# Design review of a minibinder against a Streptomyces SH3b domain-containing protein

Target sequence: MNLKARTIAAAIGTTLITWGIAAPAQASPPSKDGQIHIQGTIKCAPESKTYTVKKKPGTAIRTKPAKDAPQVDTVYFGNKVSSKFSCVNNGWIFVCISLCKVDENGIAGRWVFRGDIA

Starting binder sequence: MREMLKVLYSYSEEIDYIADFMEDVLEELEEGKLTEARLELLKELVKQGRAEPEREAREKGDEDFLEEAKEFFDLAEKFYEELERRYKAQNA

The predicted pose of the binder on its target:
Amino acid sequence: MNLKARTIAAAIGTTLITWGIAAPAQASPPSKDGQIHIQGTIKCAPESKTYTVKKKPGTAIRTKPAKDAPQVDTVYFGNKVSSKFSCVNNGWIFVCISLCKVDENGIAGRWVFRGDIA
Amino acid sequence: MREMLKVLYSYSEEIDYIADFMEDVLEELEEGKLTEARLELLKELVKQGRAEPEREAREKGDEDFLEEAKEFFDLAEKFYEELERRYKAQNA
């Protein structure tokens, strides 16, 4: 039994690529002047704001703008953080407070849930 | 628009933090600093972002929060539409 499946598998292989690049091609450029960055379910725009942590005893600093992203640190109640980007991911809002890299190559940085700061 | 924000702030803390973000965007519009990227980010939040909170509420059987989320996002969409209208008028 040879691989009619090879031809069908090639179509399936195409599906793998479409997941990774379904985002619009213009999702690349960081911009102050109105260009949104899109990668998968994550959409980001530049921001420059200072917040105070309102959650007790503190809020997670995560490696990605997602509720389930790994926590790598904590910012404690009452401390201030300053954002460089805000992102929306599946209805949740995150801000990048340090090591922010939001461009055509991806989304990286240290992220805090917007609901825990004000 | 601030009347709408007042109502949006009346919802539970699990969701009303989004009104803080919406107020930030309104302030940026009022100061002439709002960018198209920020406006588009708000659009994505209010039009597409409701799906996950509503899905989570359904999975937990939390009918009160599900109704609350629907009401919140319905009003948030109206807020966005008025804000978009003003943005376009300001930048026409």

The site on this SH3b domain-containing protein was built mostly from strands and loops. Target Val88, Ile93 and Phe113 offered a hydrophobic surface, with charges nearby at target Lys43, Glu47, Lys49 and Arg114. The 92-residue binder met the hydrophobic surface with Tyr17 and Phe21 from helix 2 and Leu41 and Leu45 from helix 3.

All structures and outcomes here came from prediction, and none was measured. Each mutant was compared with its parent, the best design up to that point. Target residues are labelled as such, and all others belong to the binder.

## The charged rim and the face of helix 2

Arg38His, on helix 3, was computed to be unfavorable. The arginine had formed a salt bridge with target Glu47 and a hydrogen bond to target Ser86. Histidine still rested against target Glu47 but made neither bond, and the pose shifted. A shorter, mostly neutral side chain was probably a poorer partner for the target's carboxylate.

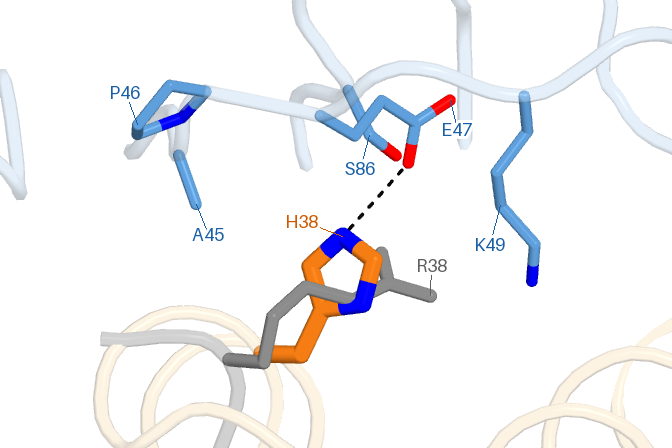
Arg38His is shown with the old side chain in gray, the new one in orange, and target residues including Glu47, Lys49 and Ser86 in blue. In every panel, a dashed line is a polar contact in that particular model; some don't hold up in repeat predictions, and the text doesn't count them.

Arg38Trp with Gly49His, both on helix 3, was computed to be strongly unfavorable. Tryptophan lay against target Ala45, Pro46, Glu47 and Ser86 and hydrogen-bonded to the backbone of target Pro46, but the salt bridge was gone. Gly49 had grazed target Asn90 and Gly91, whereas His49 found no lasting partner. Either edit could have caused the decline.

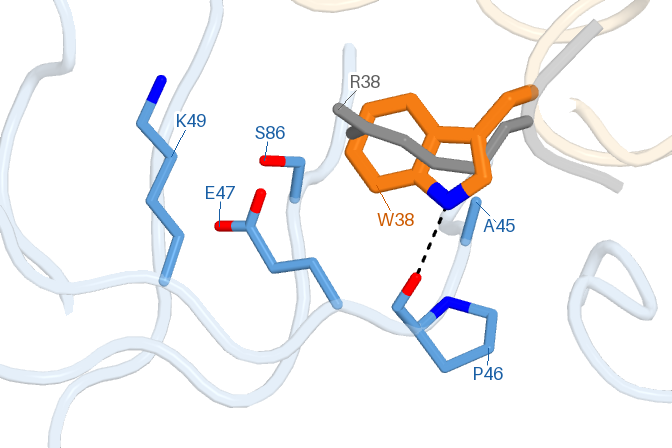
Arg38Trp is shown with target Ala45, Pro46, Glu47 and Ser86.

Asp20Tyr on helix 2 and Glu56Ile on helix 3 were together computed to be unfavorable. Tyrosine only brushed target Lys54 and Arg114, adding little to the aspartate's marginal contact. Isoleucine removed a salt bridge to target Lys67, and in the shifted pose Tyr17 lost its hydrogen bond to the backbone of target Ile93. These polar losses may explain the result.

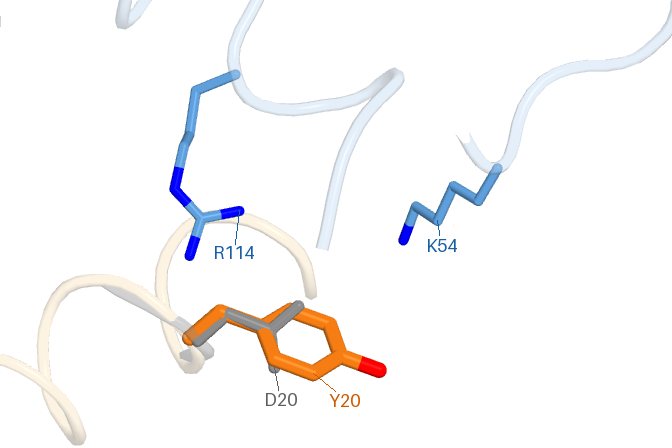
Asp20Tyr appears beside target Lys54 and Arg114, with the parent overlaid on the new pose.

For Tyr17Val with Arg38Gly, the computed effect was strongly unfavorable. The tyrosine had spanned target Ile93, Phe113, Arg114 and Gly115, and valine reached only the last of these. Glycine kept none of the arginine's contacts. The binder adopted a different pose, plausibly because both helices lost support at once.

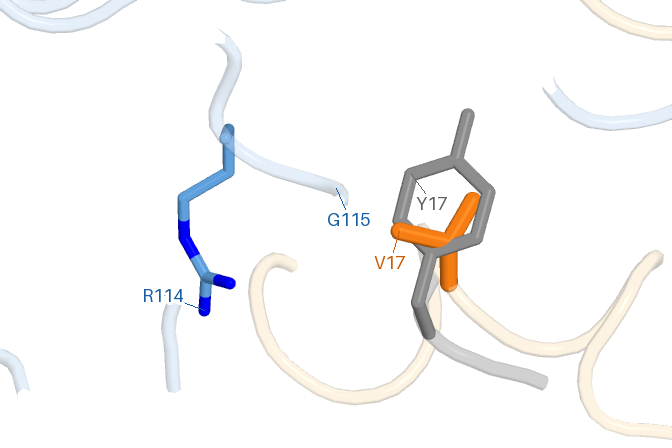
Tyr17Val appears beside target Arg114 and Gly115, with the parent overlaid on the new pose.

## The scaffold and the edges of the site

Ile15Phe on helix 2 with Glu81Lys on helix 4 was computed to be favorable, and this mutant became the parent. Neither position had a stable target contact before or after. As the pose shifted, Asp24 replaced Glu28 in a salt bridge with target Lys49, Arg38 no longer sat near that like charge, and Tyr17 lost its hydrogen bond to target Ile93. The benefit was presumably indirect and could not be assigned to either edit.

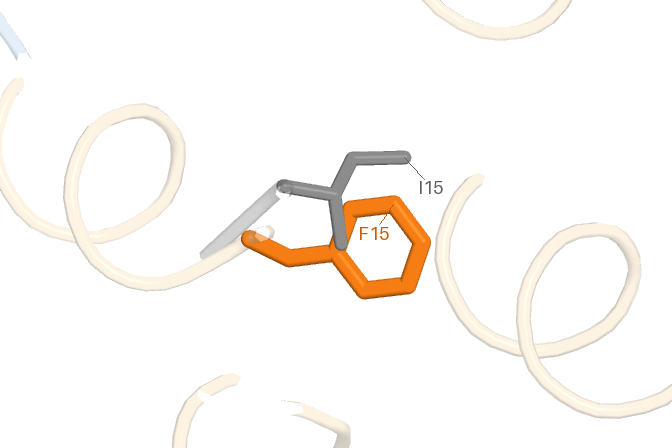
Ile15Phe is shown with no target residue near enough to draw.

Thr35Asn, in the loop before helix 3, was computed to be unfavorable. Asparagine settled against target Gly34, which threonine had only skimmed, and the pose shifted to bring Leu41 onto target Cys44. These added contacts did not explain the decline.

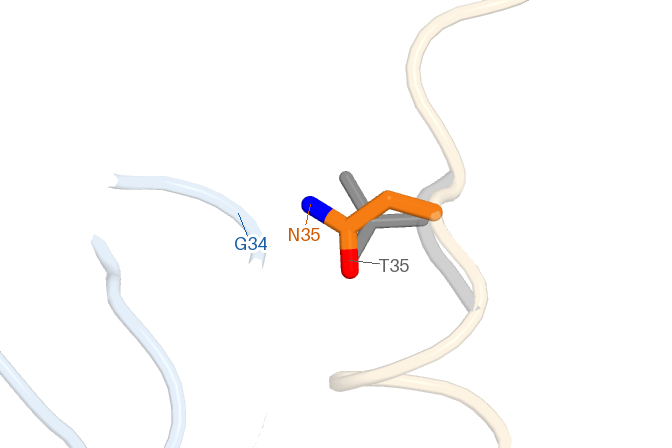
Thr35Asn appears beside target Gly34, with the parent overlaid on the new pose.

Arg85Glu was computed to be neutral and was not kept. This helix 4 position made no steady contact with the target in either form, which probably explains why it tolerated a reversed charge.

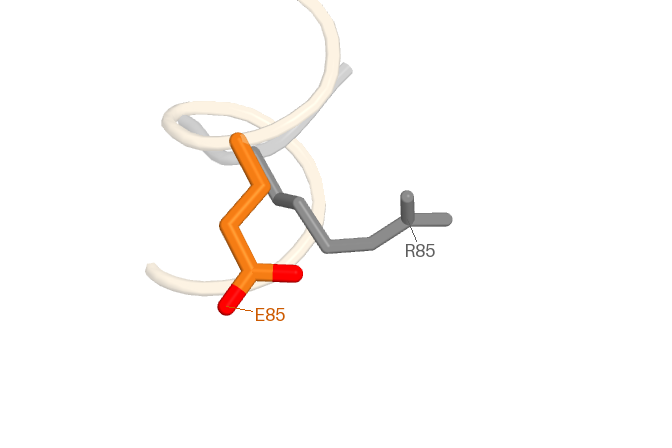
Arg85Glu is shown with no target residue in drawing range.

Asp24Arg, on helix 2, was computed to be strongly unfavorable. The aspartate had formed salt bridges with target Lys49 and Arg114. Arginine broke them and placed a positive charge near target Lys49, likely turning attraction into repulsion. A new salt bridge from Asp20 to target Arg114 did not make up the loss.

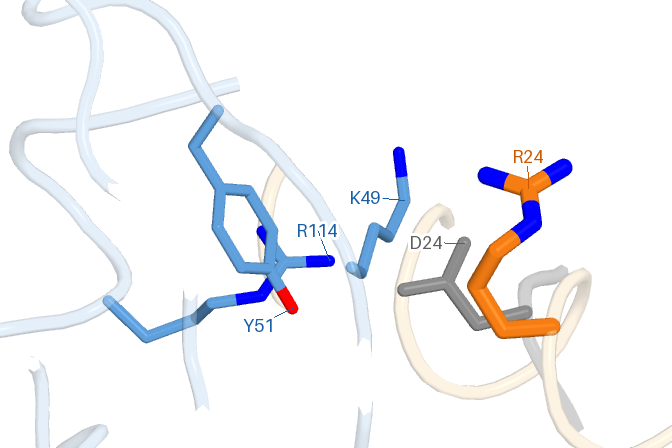
Asp24Arg is shown with target Lys49, Tyr51 and Arg114.

With Lys70Ala, the computed outcome was essentially unchanged, and the parent stayed. Neither side chain engaged the target from this helix 4 position, so shortening it removed nothing from the interface.

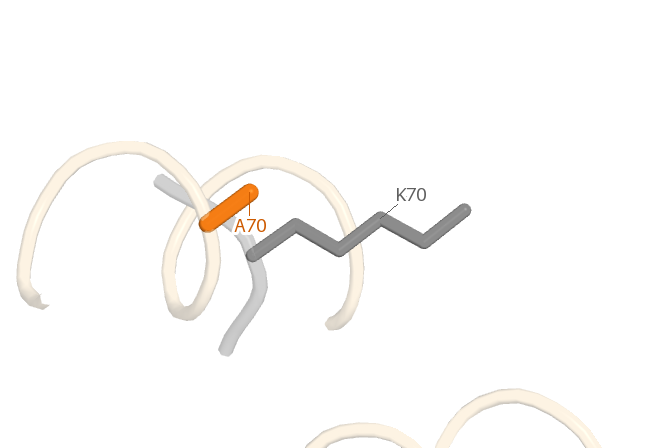
Lys70Ala is shown with no target residue close enough to include.

Ala37Met, on helix 3, was computed to be neutral and was not carried forward. Alanine had sat against target Gln35 and Ile36, while the longer methionine touched target Ile36 and Pro46 in a shifted pose. The exchange of partners appeared to be about even.

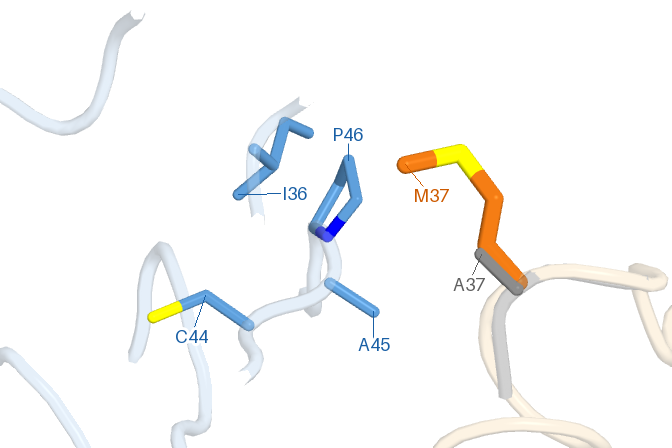
Ala37Met appears with target Ile36, Cys44, Ala45 and Pro46, with the parent overlaid on the new pose.

## The hydrophobic center and its neighbors

Tyr17Ile with Gly49Leu was computed to be strongly unfavorable. Isoleucine kept contact with target Ile93, Phe113 and Gly115 but no longer reached target Arg114, and leucine pressed against target Gly91. The pose shifted, parting Glu52 from target Trp92 and breaking the salt bridge between Asp24 and target Lys49. The missing ring, the added bulk at position 49, or both may have been responsible.

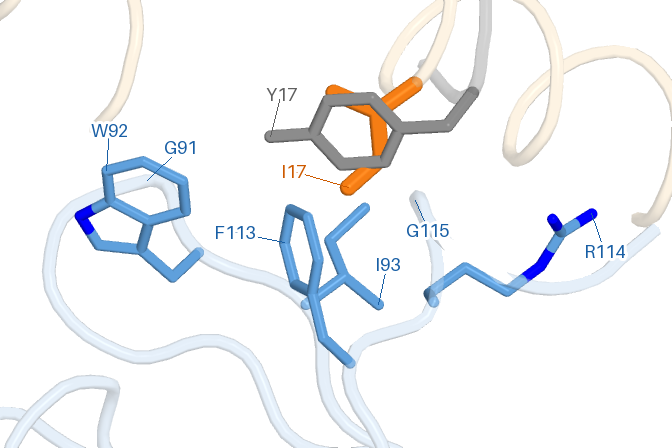
Tyr17Ile is shown among target residues including Ile93, Phe113, Arg114 and Gly115.

Combining Tyr17Gln and Gly49Gln gave a strongly unfavorable computed result. Gln17 hydrogen-bonded to the target backbone at Gly91 and Ile93 and lay against target Trp92 and Phe113, giving up the rest of the tyrosine's packing. Gln49 also bonded to the backbone of target Gly91. Polar groups must shed water to enter an interface, so the new bonds may have brought little net benefit.

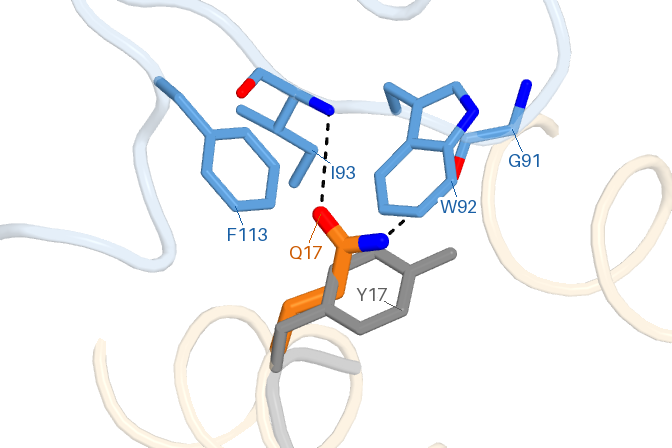
Tyr17Gln appears with target Gly91, Trp92, Ile93 and Phe113, with the parent overlaid on the new pose.

Asp20Gly with Glu40Asp was computed to be unfavorable. Position 20 stayed in faint contact with target Arg114, while position 40, on helix 3, exchanged a light touch on target Ile36 for one on target Lys43. These contacts explained little. Both new residues favor helices less than those they replaced, which may have contributed.

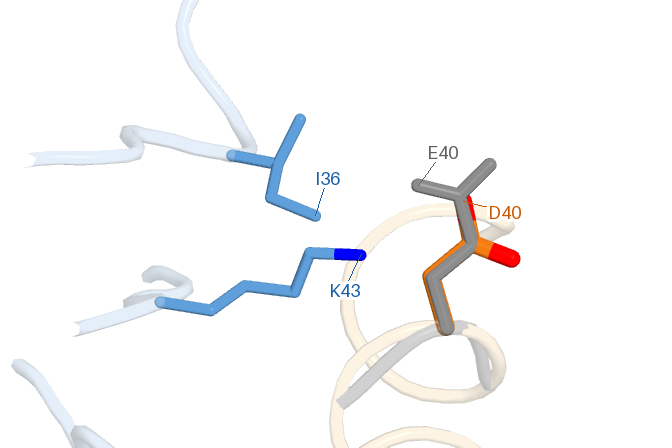
Glu40Asp appears beside target Ile36 and Lys43, with the parent overlaid on the new pose.

The mutant carrying Tyr17Ile and Glu44Asp was computed to be strongly unfavorable. On helix 3, Asp44 preserved the glutamate's packing and salt bridge with target Lys43. Ile17 again fell short of target Arg114, and Glu52 again left target Trp92. This pointed toward the loss of tyrosine as a cause, although the shorter acid could also have affected the pose.

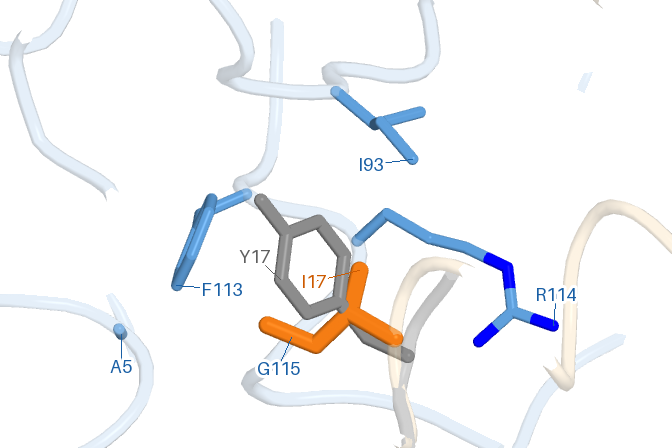
Tyr17Ile appears with target Ile93, Phe113, Arg114 and Gly115, with the parent overlaid on the new pose.

Leu41Phe and Asn91Thr were jointly computed to be strongly unfavorable. Leucine had fitted against target Lys43, Ser86, Cys87 and Val88. Phenylalanine traded target Lys43 for target Cys44 and Ala45, and Ala37 came away from target Gln35 and Ile36. Binder position 91, on helix 4, made no stable contact either way, so the likelier cause was the larger ring displacing helix 3.

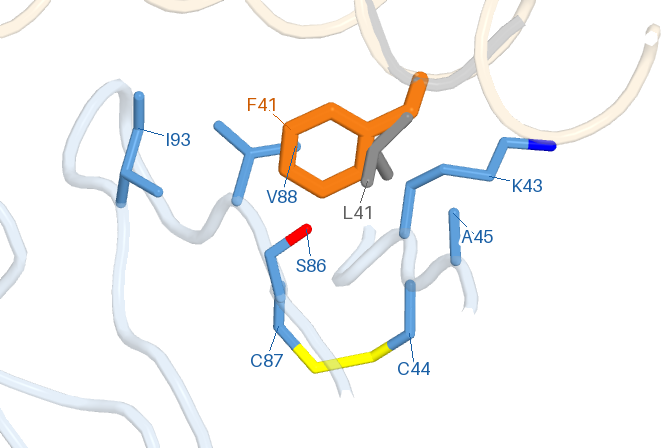
Leu41Phe appears among target residues including Lys43, Cys44, Ser86 and Val88, with the parent overlaid on the new pose.

Glu36Asn, near the start of helix 3, made no appreciable computed difference and was dropped. Neither the parent's glutamate nor the asparagine held a target contact. A shift in pose brought Thr35 against target Gly34 without evident benefit.

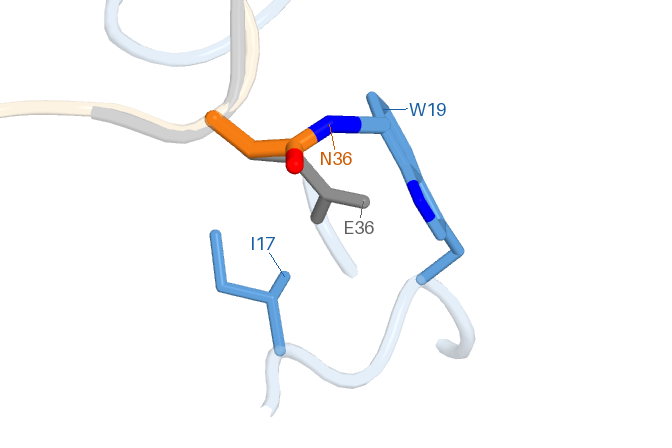
Glu36Asn appears with target Ile17 and Trp19, with the parent overlaid on the new pose.

Ala37Leu with Leu41Lys was computed to be strongly unfavorable. The binder could not be placed reliably on the target, so no new contacts could be read. Methionine had been tolerated at position 37, which suggested that the greater problem was a charge where Leu41 had packed against target Cys87 and Val88.

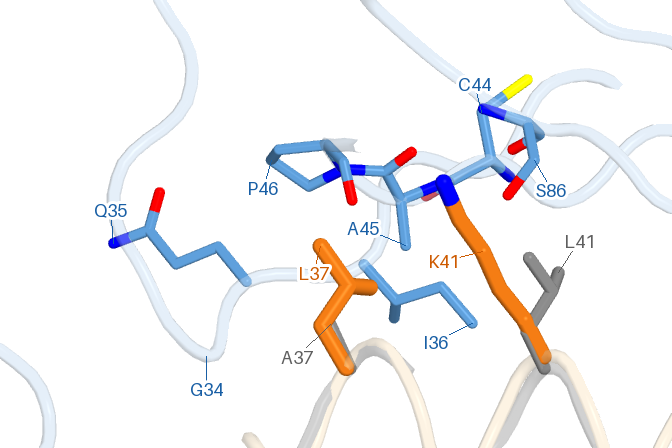
Leu41Lys and Ala37Leu are overlaid on the parent's pose, near target residues including Gln35, Ile36, Cys44 and Ser86.

## Around target Arg114 and the target's Asn90 loop

Asp20Trp was computed to be neutral, leaving the parent in place. Tryptophan lay against target Arg114 and Gly115, where aspartate had made only glancing contact with the arginine. Meanwhile Tyr17 left target Arg114 and bonded to the backbone of target Gly91, and Glu28 took over Asp24's salt bridge to target Lys49. Gains and losses seemed to cancel.

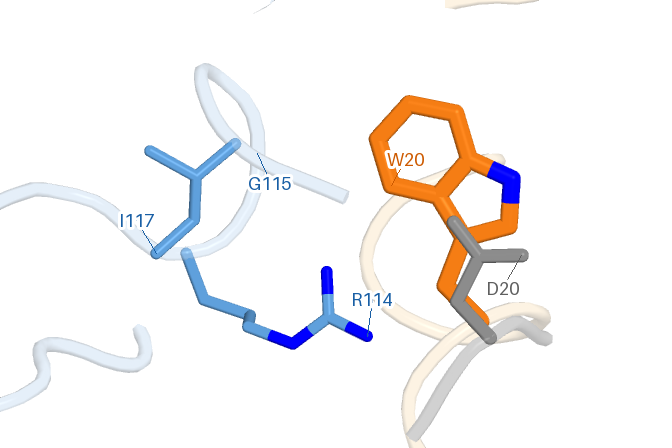
Asp20Trp is shown with target Arg114, Gly115 and Ile117.

Glu52His, on helix 3, was computed to be favorable and was carried forward. Glutamate had simply leaned on target Trp92. Histidine packed against target Asn90, Gly91 and Trp92, with hydrogen bonds to target Trp92 and the backbone of target Asn90. Its compact polar ring probably suited this loop by packing and bonding at once. Elsewhere, Tyr17 moved from target Arg114 and Gly115 toward target Gly91 and Trp92, Asp20 gained a salt bridge with target Lys54, and Asp24 lost its bridge to target Lys49.

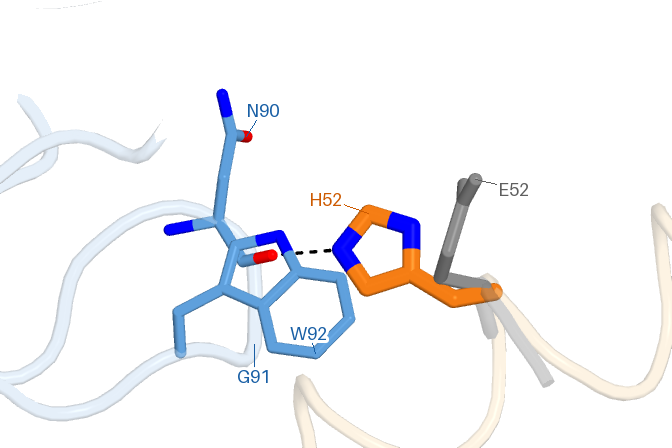
Glu52His is shown with target Asn90, Gly91 and Trp92.

## The whole interface

The best design overall carried Ile15Phe, Glu52His and Glu81Lys. It was computed to be far more favorable than the starting binder, and its interface was predicted with confidence.

Final binder sequence: MREMLKVLYSYSEEFDYIADFMEDVLEELEEGKLTEARLELLKELVKQGRAHPEREAREKGDEDFLEEAKEFFDLAEKFYKELERRYKAQNA

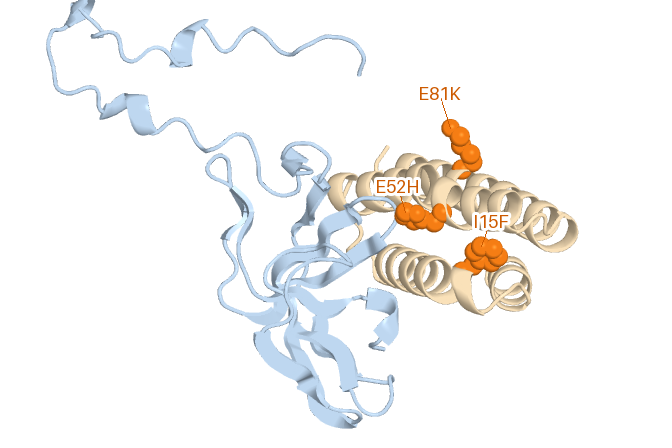
The final complex is shown with the target in pale blue, the binder in pale orange, and side chains that differ from the start as orange spheres.

The predictions favored a hydrophobic center, with Tyr17 against target Trp92, Ile93 and Phe113, Phe21 on target Ile93, and Leu41 and Leu45 over target Val88. Every mutant that replaced Tyr17 or Leu41, or enlarged Gly49, was strongly disfavored, though each carried a second edit. An aromatic ring at 17, a medium-sized aliphatic side chain at 41 and glycine at 49 were therefore the best-supported choices.

Around that center, the predictions favored complementary charges: Asp24 facing target Arg114 and Arg38 facing target Glu47, accompanied by acids at 20, 28 and 44 facing target Lys54, Lys49 and Lys43, respectively. They preferred histidine to glutamate at 52, and favored Phe15 and Lys81 as a pair without direct target contact. Extra bulk alone at 20 or 37 brought no gain. The changes they argued against were a positive charge at 24, an uncharged residue at 38, asparagine at 35 and, less certainly, a ring or a charge at 41.